The binder covers a surface made of several strands, the loops around them and a few helical residues, with hydrophobic side chains lying among polar and charged ones. That surface belongs to a DUF3168 domain-containing protein from Curtobacterium, and the sequence here may be just one of its domains.

Target: MSPRTERAQQIADLIDNAVRTDGLDGVLVTINGLEVPQGAPDGAVIILPPRLTFPTYHQTEATWELLVTAGPVDNHIVAWDRIDSIVAAIAPGLDVTVAEPASFAPNAGPPLSAYLLTYTDPE

Starting design, a 69-residue minibinder: MALYKLIAFYYDKNDEPRVLEDRFRVPSSGKSEEELVEEVKRKFMRLFKRREKKDGAYGLVLFIIKLSN

Predicted complex (target, then binder):
């Protein structure tokens, strides 16, 4: 069993609990971006594979990137309001250090609004 | 020059989910963000179609993030 896969699932569980606690029903939290429904109408958080750094030989840090996206594709104000709510729910518990705007561009159809959140986890 | 990060999710020929990360620099003078994102997508798709034709990949989803500039 991969320790990184186990940690990714633990982070997903923390995020899922945080969004449910804030009453954000329907937000999909996943490590697999292919599971995000077209248009992400209720929002999604996708956990990417981490980047590892070794600040000392005794210490490993994992830098996680979280993609937060939401629909609707045709109303960016509504989409950004949903994204902001999701970010507000998850960022304090994870001590997120960076949030950068992004887009989610499917093969067909218009891009969705997104944020990329960065979180460092000193195992 | 603008620098973009691209993350691609797709299924390989064995129906297994895959993730790729790549970076692209594109000339930014006189172009909108939408034009720059489309250029990054076109650069990636040219490379991916060459590999997909050989490897049977499908179901592609892209995330494109501006890193600088």
């Amino acid at each position: 069993m991969s320790p990184r896969t186990e940690r990714a699932q633990q982070i997903a569980d923390l995020i899922d609990n945080a969004v449910r606690t804030d009453g954000l029903d329907g937000v999909l939290v996943t490590i697999n971006g292919l599971e995000v429904p077209q248009g992400a109408p209720d929002g999604a958080v996708i956990i990417l594979p981490p980047r590892l750094t070794f600040p000392t030989y005794h210490q490993t840090e994992a830098t996680w990137e979280l993609l937060v996206t939401a629909g609707p594709v045709d109303n960016h104000i509504v989409a950004w309001d949903r994204i902001d709510s999701i970010v507000a729910a998850i960022a304090p518990g994870l001590d997120v250090t960076v949030a950068e705007p992004a887009s989610f561009a499917p093969n067909a159809g218009p891009p969705l609004s997104a944020y990329l959140l960065t979180y460092t986890d000193p195992e | 020059m603008a620098l973009y990060k691209l993350i691609a999710f797709y299924y390989d020929k064995n129906d297994e989910p895959r993730v790729l990360e790549d970076r692209f620099r594109v000339p930014s003078s006189g172009k909108s963000e939408e034009e720059l994102v489309e250029e990054v997508k076109r650069k990636f798709m040219r490379l991916f179609k060459r590999r997909e034709k050989k490897d049977g990949a499908y179901g592609l989803v892209l995330f494109i993030i501006k890193l600088s500039n």

All structures and outcomes below are computed, and none comes from a binding experiment. Mutations always refer to the binder, and each design is built on the current lead and compared with it. The starting design is the first lead, although the calculation cannot place it reliably on the target.

## Design 1: L67Q

Problem: What does L67Q, a polar substitution in the binder's third strand, do?

Solution: It is predicted to be neutral, and the lead is unchanged. The binder's placement is uncertain with either leucine or glutamine, so there are no dependable contacts to compare.

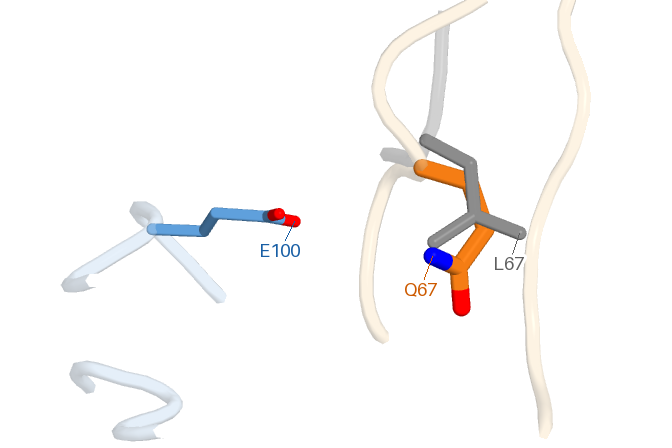
L67Q beside target Glu100, with the old side chain in gray, the new one in orange and target residues in blue. In every panel, a dashed line is a polar contact in that particular model; a bond that most other predictions lack is treated as absent in the text.

## Design 2: V61L

Problem: Does V61L, which lengthens a hydrophobic side chain in the same strand, matter?

Solution: The calculation sees little difference, so the starting design stays. The binder still has no well-defined position, and the result says little about which size suits this site.

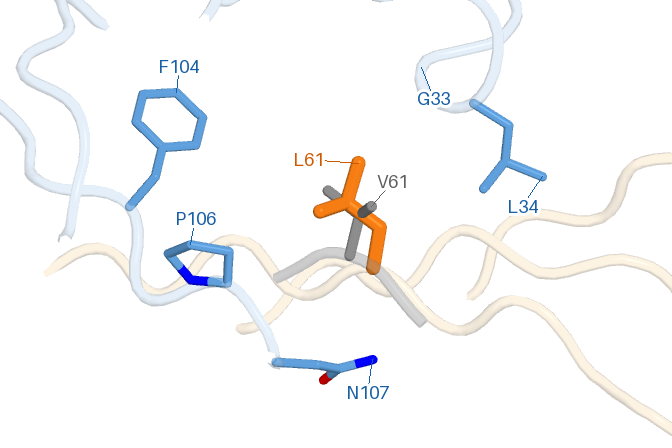
V61L with target Gly33, Leu34, Phe104, Pro106 and Asn107.

## Design 3: Y10F+Y11F

Problem: What happens when Y10F+Y11F removes the hydroxyls from two tyrosines in the first strand?

Solution: The result is a predicted loss, and the pair is dropped. Without a trustworthy model of either complex, the loss cannot be traced to a contact or to one mutation.

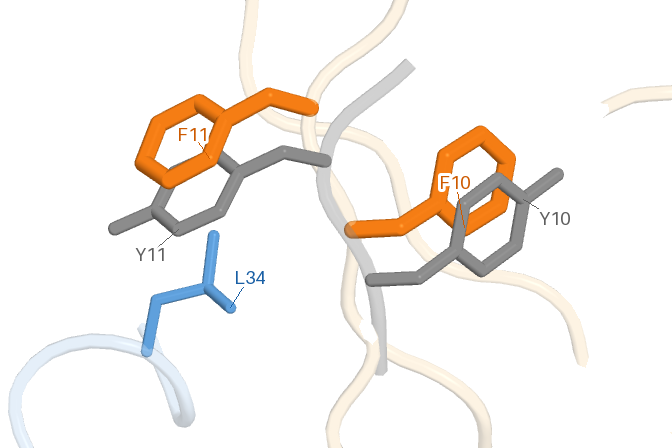
Y10F+Y11F near target Leu34.

## Design 4: K5R+F63I

Problem: How does K5R+F63I, altering the first and third strands together, fare?

Solution: It brings a large predicted gain and becomes the current lead. The binder now has a defined place on the target. Its Arg5 forms a salt bridge with target Glu65, despite the like charge of target Arg51 nearby, and its Ile63 rests against target Leu48 and Leu67.

Arginine offers a broad charged group for pairing with a carboxylate, while isoleucine favors strands and may fit between the leucines better than a ring. Either mutation, or both, could be responsible.

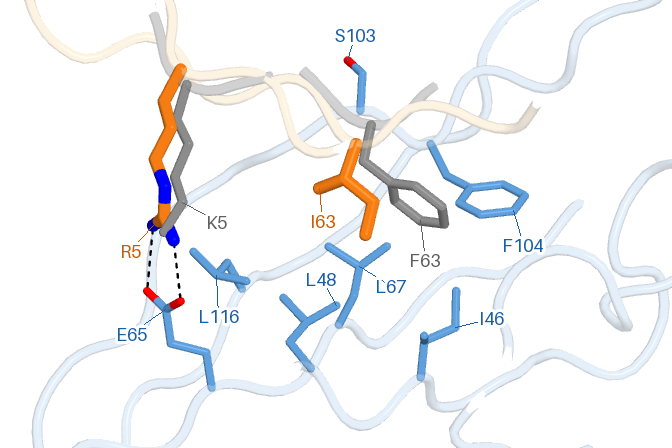
K5R+F63I with target Ile46, Leu48, Glu65, Leu67, Ser103, Phe104 and Leu116.

## Design 5: P17V

Problem: What is the effect of P17V in the binder's second strand?

Solution: The predicted effect is positive, and this becomes the lead. Proline only grazed target Asn32, whereas valine packs against it. Valine also restores a backbone NH and suits strand geometry, so some of the benefit may come from the binder's own fold.

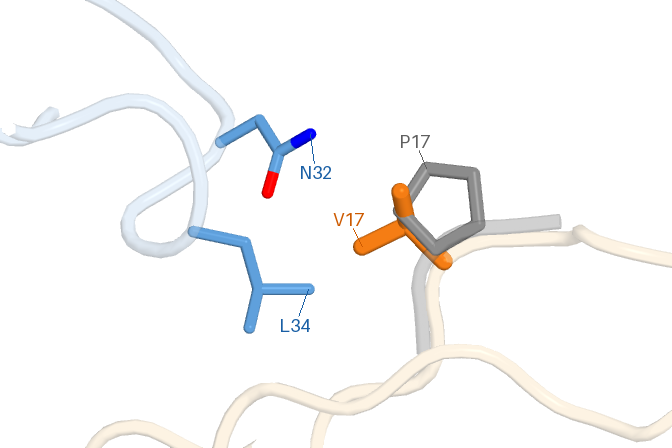
P17V with target Asn32 and Leu34.

## Design 6: V61L+L62W

Problem: What follows from enlarging two neighbors in the third strand with V61L+L62W?

Solution: The pair is strongly disfavored by the calculation and is discarded. Binder Val61 touched target Gly33, Leu34, Phe104 and Pro106, but leucine keeps only Phe104 and Pro106. Binder Trp62 retains the backbone hydrogen bond to target Ala105 and adds packing there.

Elsewhere, binder Lys41 loses its hydrogen bond to the backbone of target Pro106, and binder Ile63 and Ile65 lose target Leu48 and Glu100, respectively. The combined bulk may shift how the strand sits.

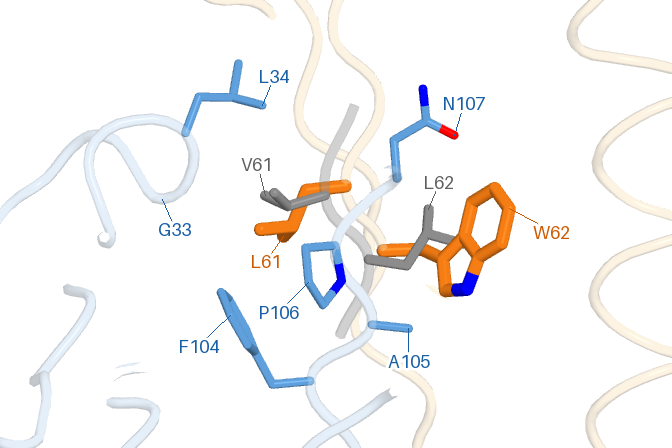
V61L+L62W with target Gly33, Leu34, Phe104, Ala105, Pro106 and Asn107.

## Design 7: Y11R

Problem: How does Y11R, exchanging a ring for a positive charge in the first strand, compare?

Solution: It is predicted to be deleterious, so the tyrosine stays. Binder Tyr11 both leans on target Leu34 and hydrogen-bonds to target Asn32. Arginine keeps the packing but loses the bond, which suggests that the rigid ring positions a polar group better than a flexible chain does.

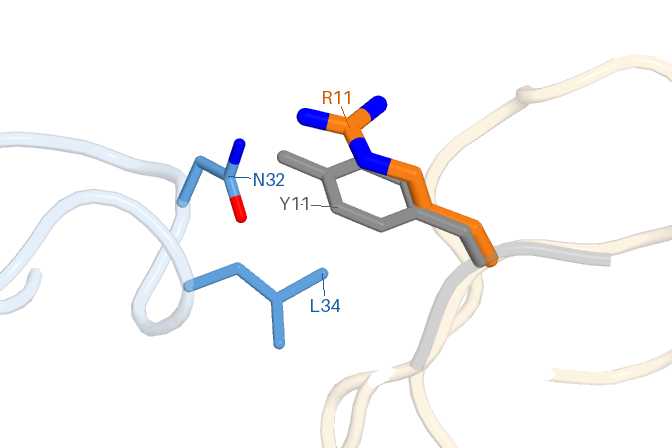
Y11R with target Asn32 and Leu34.

## Design 8: I7F+L60M

Problem: What comes of I7F+L60M, in the first strand and the loop before the third?

Solution: A large predicted loss rules the pair out. Binder Ile7 only brushed target Leu48, while phenylalanine packs against both Leu48 and Pro49. Methionine at binder position 60 keeps leucine's packing and backbone hydrogen bond with target Asn107, and binder Ile63 gains target Phe104. These contacts do not explain the loss, and neither mutation can be singled out.

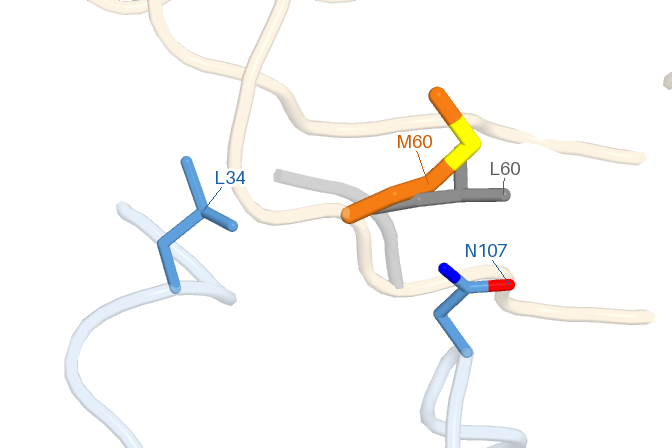
L60M with target Leu34 and Asn107.

## Design 9: Y10L

Problem: Does it matter if Y10L puts an aliphatic side chain at this first-strand position?

Solution: The predicted effect is strongly negative, and the lead stands. Binder Tyr10 had only a glancing contact with target Leu34, and leucine has no consistent contact.

The neighbors change more. Binder Phe9 leaves target Asn32, Gly33 and Leu34 and picks up Pro49, while binder Tyr11 and Val37 gain packing on target Asn32 and Ser103, respectively. The ring at position 10 may support the arrangement that holds Phe9 in place.

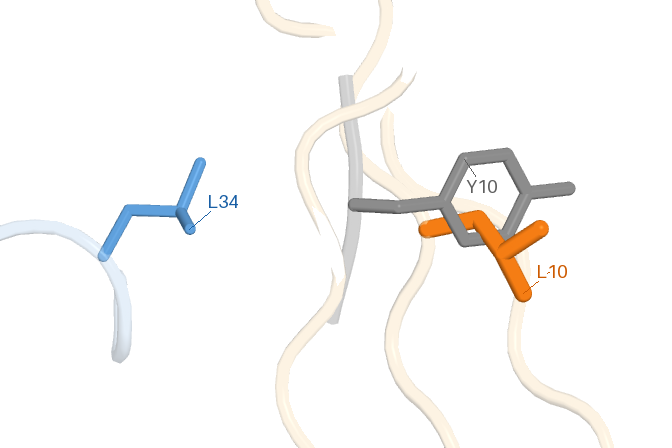
Y10L near target Leu34.

## Design 10: L6V+V61A

Problem: What does shrinking side chains in the first and third strands with L6V+V61A do?

Solution: The pair is favored by the calculation and becomes the current lead. Binder position 6 makes no persistent target contact before or after. Binder Ala61 gives up target Gly33 and Pro106 but keeps Leu34 and Phe104.

Meanwhile, binder Ile7 now packs on target Leu48, binder Glu38 meets target Pro111, and binder Lys41 hydrogen-bonds to the backbone of target Gly109. A smaller residue at 61 may let the surfaces settle together, though L6V could contribute through the binder's fold.

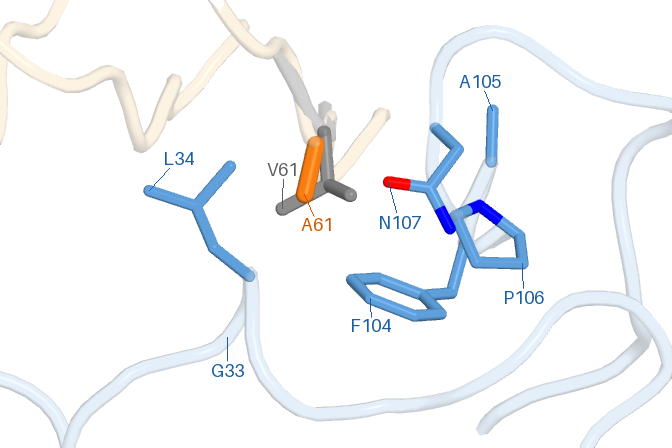
V61A with target Gly33, Leu34, Phe104, Ala105, Pro106 and Asn107.

## Design 11: I65N

Problem: How does the binder respond to I65N, a polar replacement in its third strand?

Solution: The mutation is predicted to be neutral and is not carried forward. Isoleucine lies against target Glu100 and Leu116, whereas asparagine contacts Ala102. The even trade suggests that this position need not be hydrophobic.

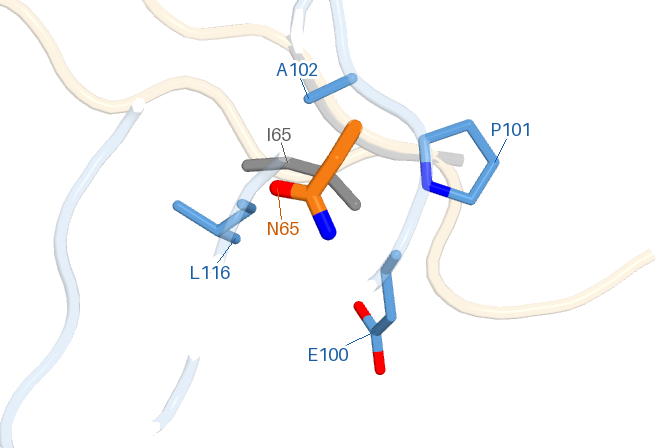
I65N with target Glu100, Pro101, Ala102 and Leu116.

## Design 12: F9L+A61S

Problem: What if F9L+A61S removes a ring from the first strand and adds a hydroxyl to the third?

Solution: The calculation disfavors it, leaving the lead unchanged. Binder Phe9 spans target Asn32, Gly33, Leu34, Ile46 and Leu48, but leucine reaches only Gly33 and Leu34. Binder Ser61 keeps target Phe104 and loses Leu34.

Binder Val17 gains target Leu34, while binder Ile7 loses target Leu48. Thinner hydrophobic packing is a plausible cause, and either mutation could contribute.

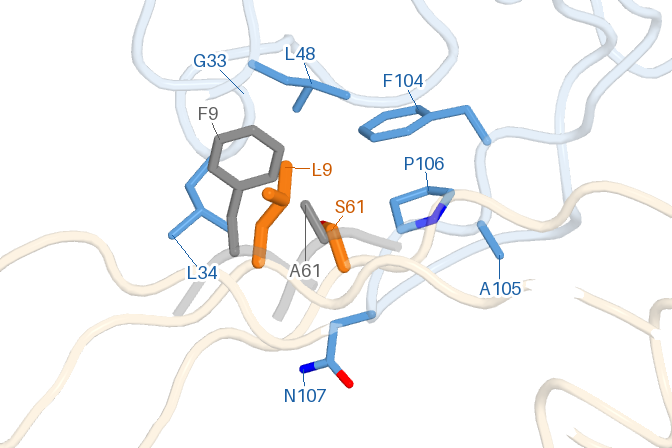
F9L+A61S with target Gly33, Leu34, Leu48, Phe104, Ala105, Pro106 and Asn107.

## Design 13: A61I

Problem: What does a larger, branched residue in the third strand, A61I, bring?

Solution: It brings a predicted loss, so alanine remains. Isoleucine adds target Gly33 and Pro106 to alanine's contacts with Leu34 and Phe104. However, binder Ile7 loses target Leu48 and binder Glu38 loses target Pro111, both contacts that arrived with L6V+V61A. Bulk here seems to act as a wedge, adding local contact at the expense of the wider fit.

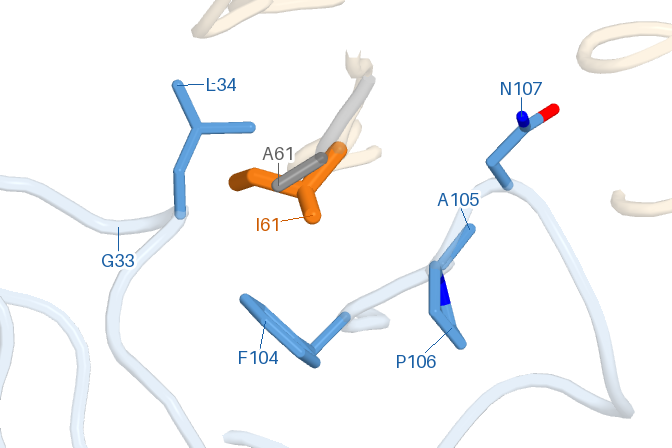
A61I with target Gly33, Leu34, Phe104, Ala105, Pro106 and Asn107.

## Design 14: F9D

Problem: How does a short acidic side chain in the first strand, F9D, perform?

Solution: The predicted effect is negative, and phenylalanine is kept. Aspartate hydrogen-bonds to the backbone of target Gly33 and still touches Leu34, but gives up the ring's packing on Asn32, Gly33, Ile46 and Leu48. Binder Leu62 gains packing on target Ala105. The new contacts apparently cannot repay the loss of broad nonpolar coverage.

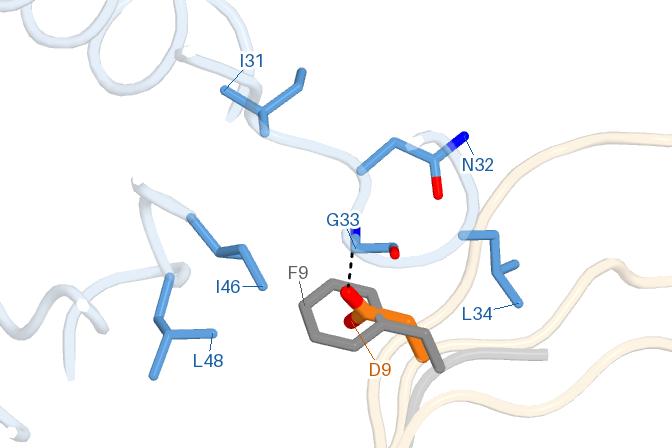
F9D with target Ile31, Asn32, Gly33, Leu34, Ile46 and Leu48.

## Design 15: F9I+I63Y

Problem: What happens when F9I+I63Y takes a ring from the first strand and places one in the third?

Solution: The pair is predicted to be highly deleterious and is set aside. In the lead, binder Phe9 and Ile63 share target Leu48, with Ile63 also covering Leu67 and Phe104. With both replaced, the binder can no longer be positioned reliably. Their shapes probably matter for this hydrophobic patch, but their separate effects are unresolved.

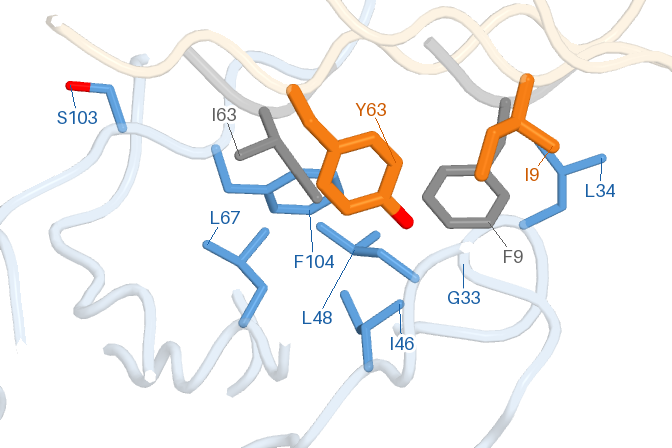
F9I+I63Y with target Gly33, Leu34, Ile46, Leu48, Leu67, Ser103 and Phe104.

## Design 16: F9E+V37T

Problem: How does F9E+V37T, adding polarity to the first strand and the helix, compare?

Solution: It gives a predicted loss, and the lead holds. Like aspartate, glutamate bonds to the backbone of target Gly33 and touches Leu34 without covering Ile46 or Leu48. Binder Thr37 meets target Pro111 just as valine did.

Binder Val17 moves from target Asn32 to Leu34, and binder Ile7 loses target Leu48. The resemblance to F9D points toward the missing ring, although V37T is not tested alone.

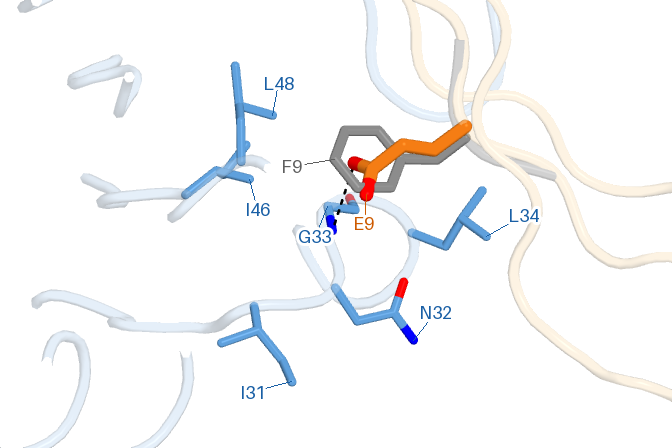
F9E with target Ile31, Asn32, Gly33, Leu34, Ile46 and Leu48.

## Design 17: Y10F+E34K

Problem: What does Y10F+E34K, removing a first-strand hydroxyl and reversing a charge in the helix, do?

Solution: The predicted effect is neutral, so neither mutation is adopted. Binder Phe10 skims target Leu34 as tyrosine did. Binder Glu34 was only just in reach of target His76, and lysine makes no lasting contact. Set beside Y10L, this suggests that the ring at position 10 matters more than its hydroxyl, unless the two mutations offset each other.

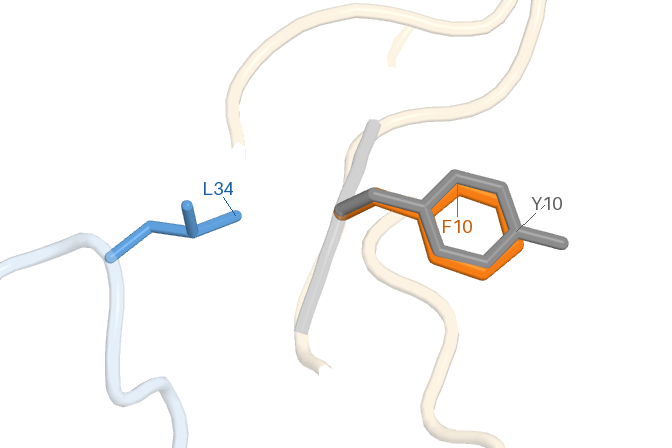
Y10F near target Leu34.

## What this target wants

The best design overall is Design 10, which carries K5R+L6V+P17V+V61A+F63I. It shows a large predicted gain over the start and has a confidently modelled interface.

Final sequence: MALYRVIAFYYDKNDEVRVLEDRFRVPSSGKSEEELVEEVKRKFMRLFKRREKKDGAYGLALIIIKLSN

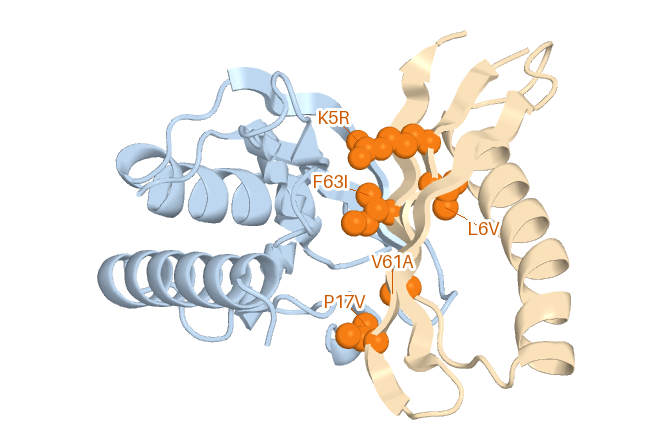
The final complex, with the target in pale blue, the binder in pale orange and side chains that differ from the start as orange spheres.

The predictions favor a binder strand that pairs with the target's backbone. Binder Leu60 hydrogen-bonds to target Asn107 and Ala108, binder Leu62 to target Ala105, and binder Ile64 to target Ser103. The helix secures the adjoining target loop, with binder Val37 and Glu38 on Pro111, binder Met45 on Ala108, and binder Lys41 bonding to the backbone of Ala108 and Gly109.

Among the binder's side chains, the calculation prefers phenylalanine at 9, spread from target Asn32 to Ile46 and Leu48, and a small alanine at 61, against target Leu34 and Phe104. Around target Asn32 it favors a hydrogen-bonding tyrosine at 11 and valine at 17. An aromatic ring at 10 appears to give indirect support. Isoleucine at 63, on target Leu48, Leu67 and Phe104, and arginine at 5, paired with target Glu65, are favored as a pair. Position 65 tolerates asparagine.

The predictions argue against smaller or acidic residues at 9, leucine at 10, arginine at 11, extra bulk around 61 and 62, and the I7F+L60M combination. On this surface, they favor side chains that preserve the fit of the whole interface, even when a larger one would touch more of the target locally.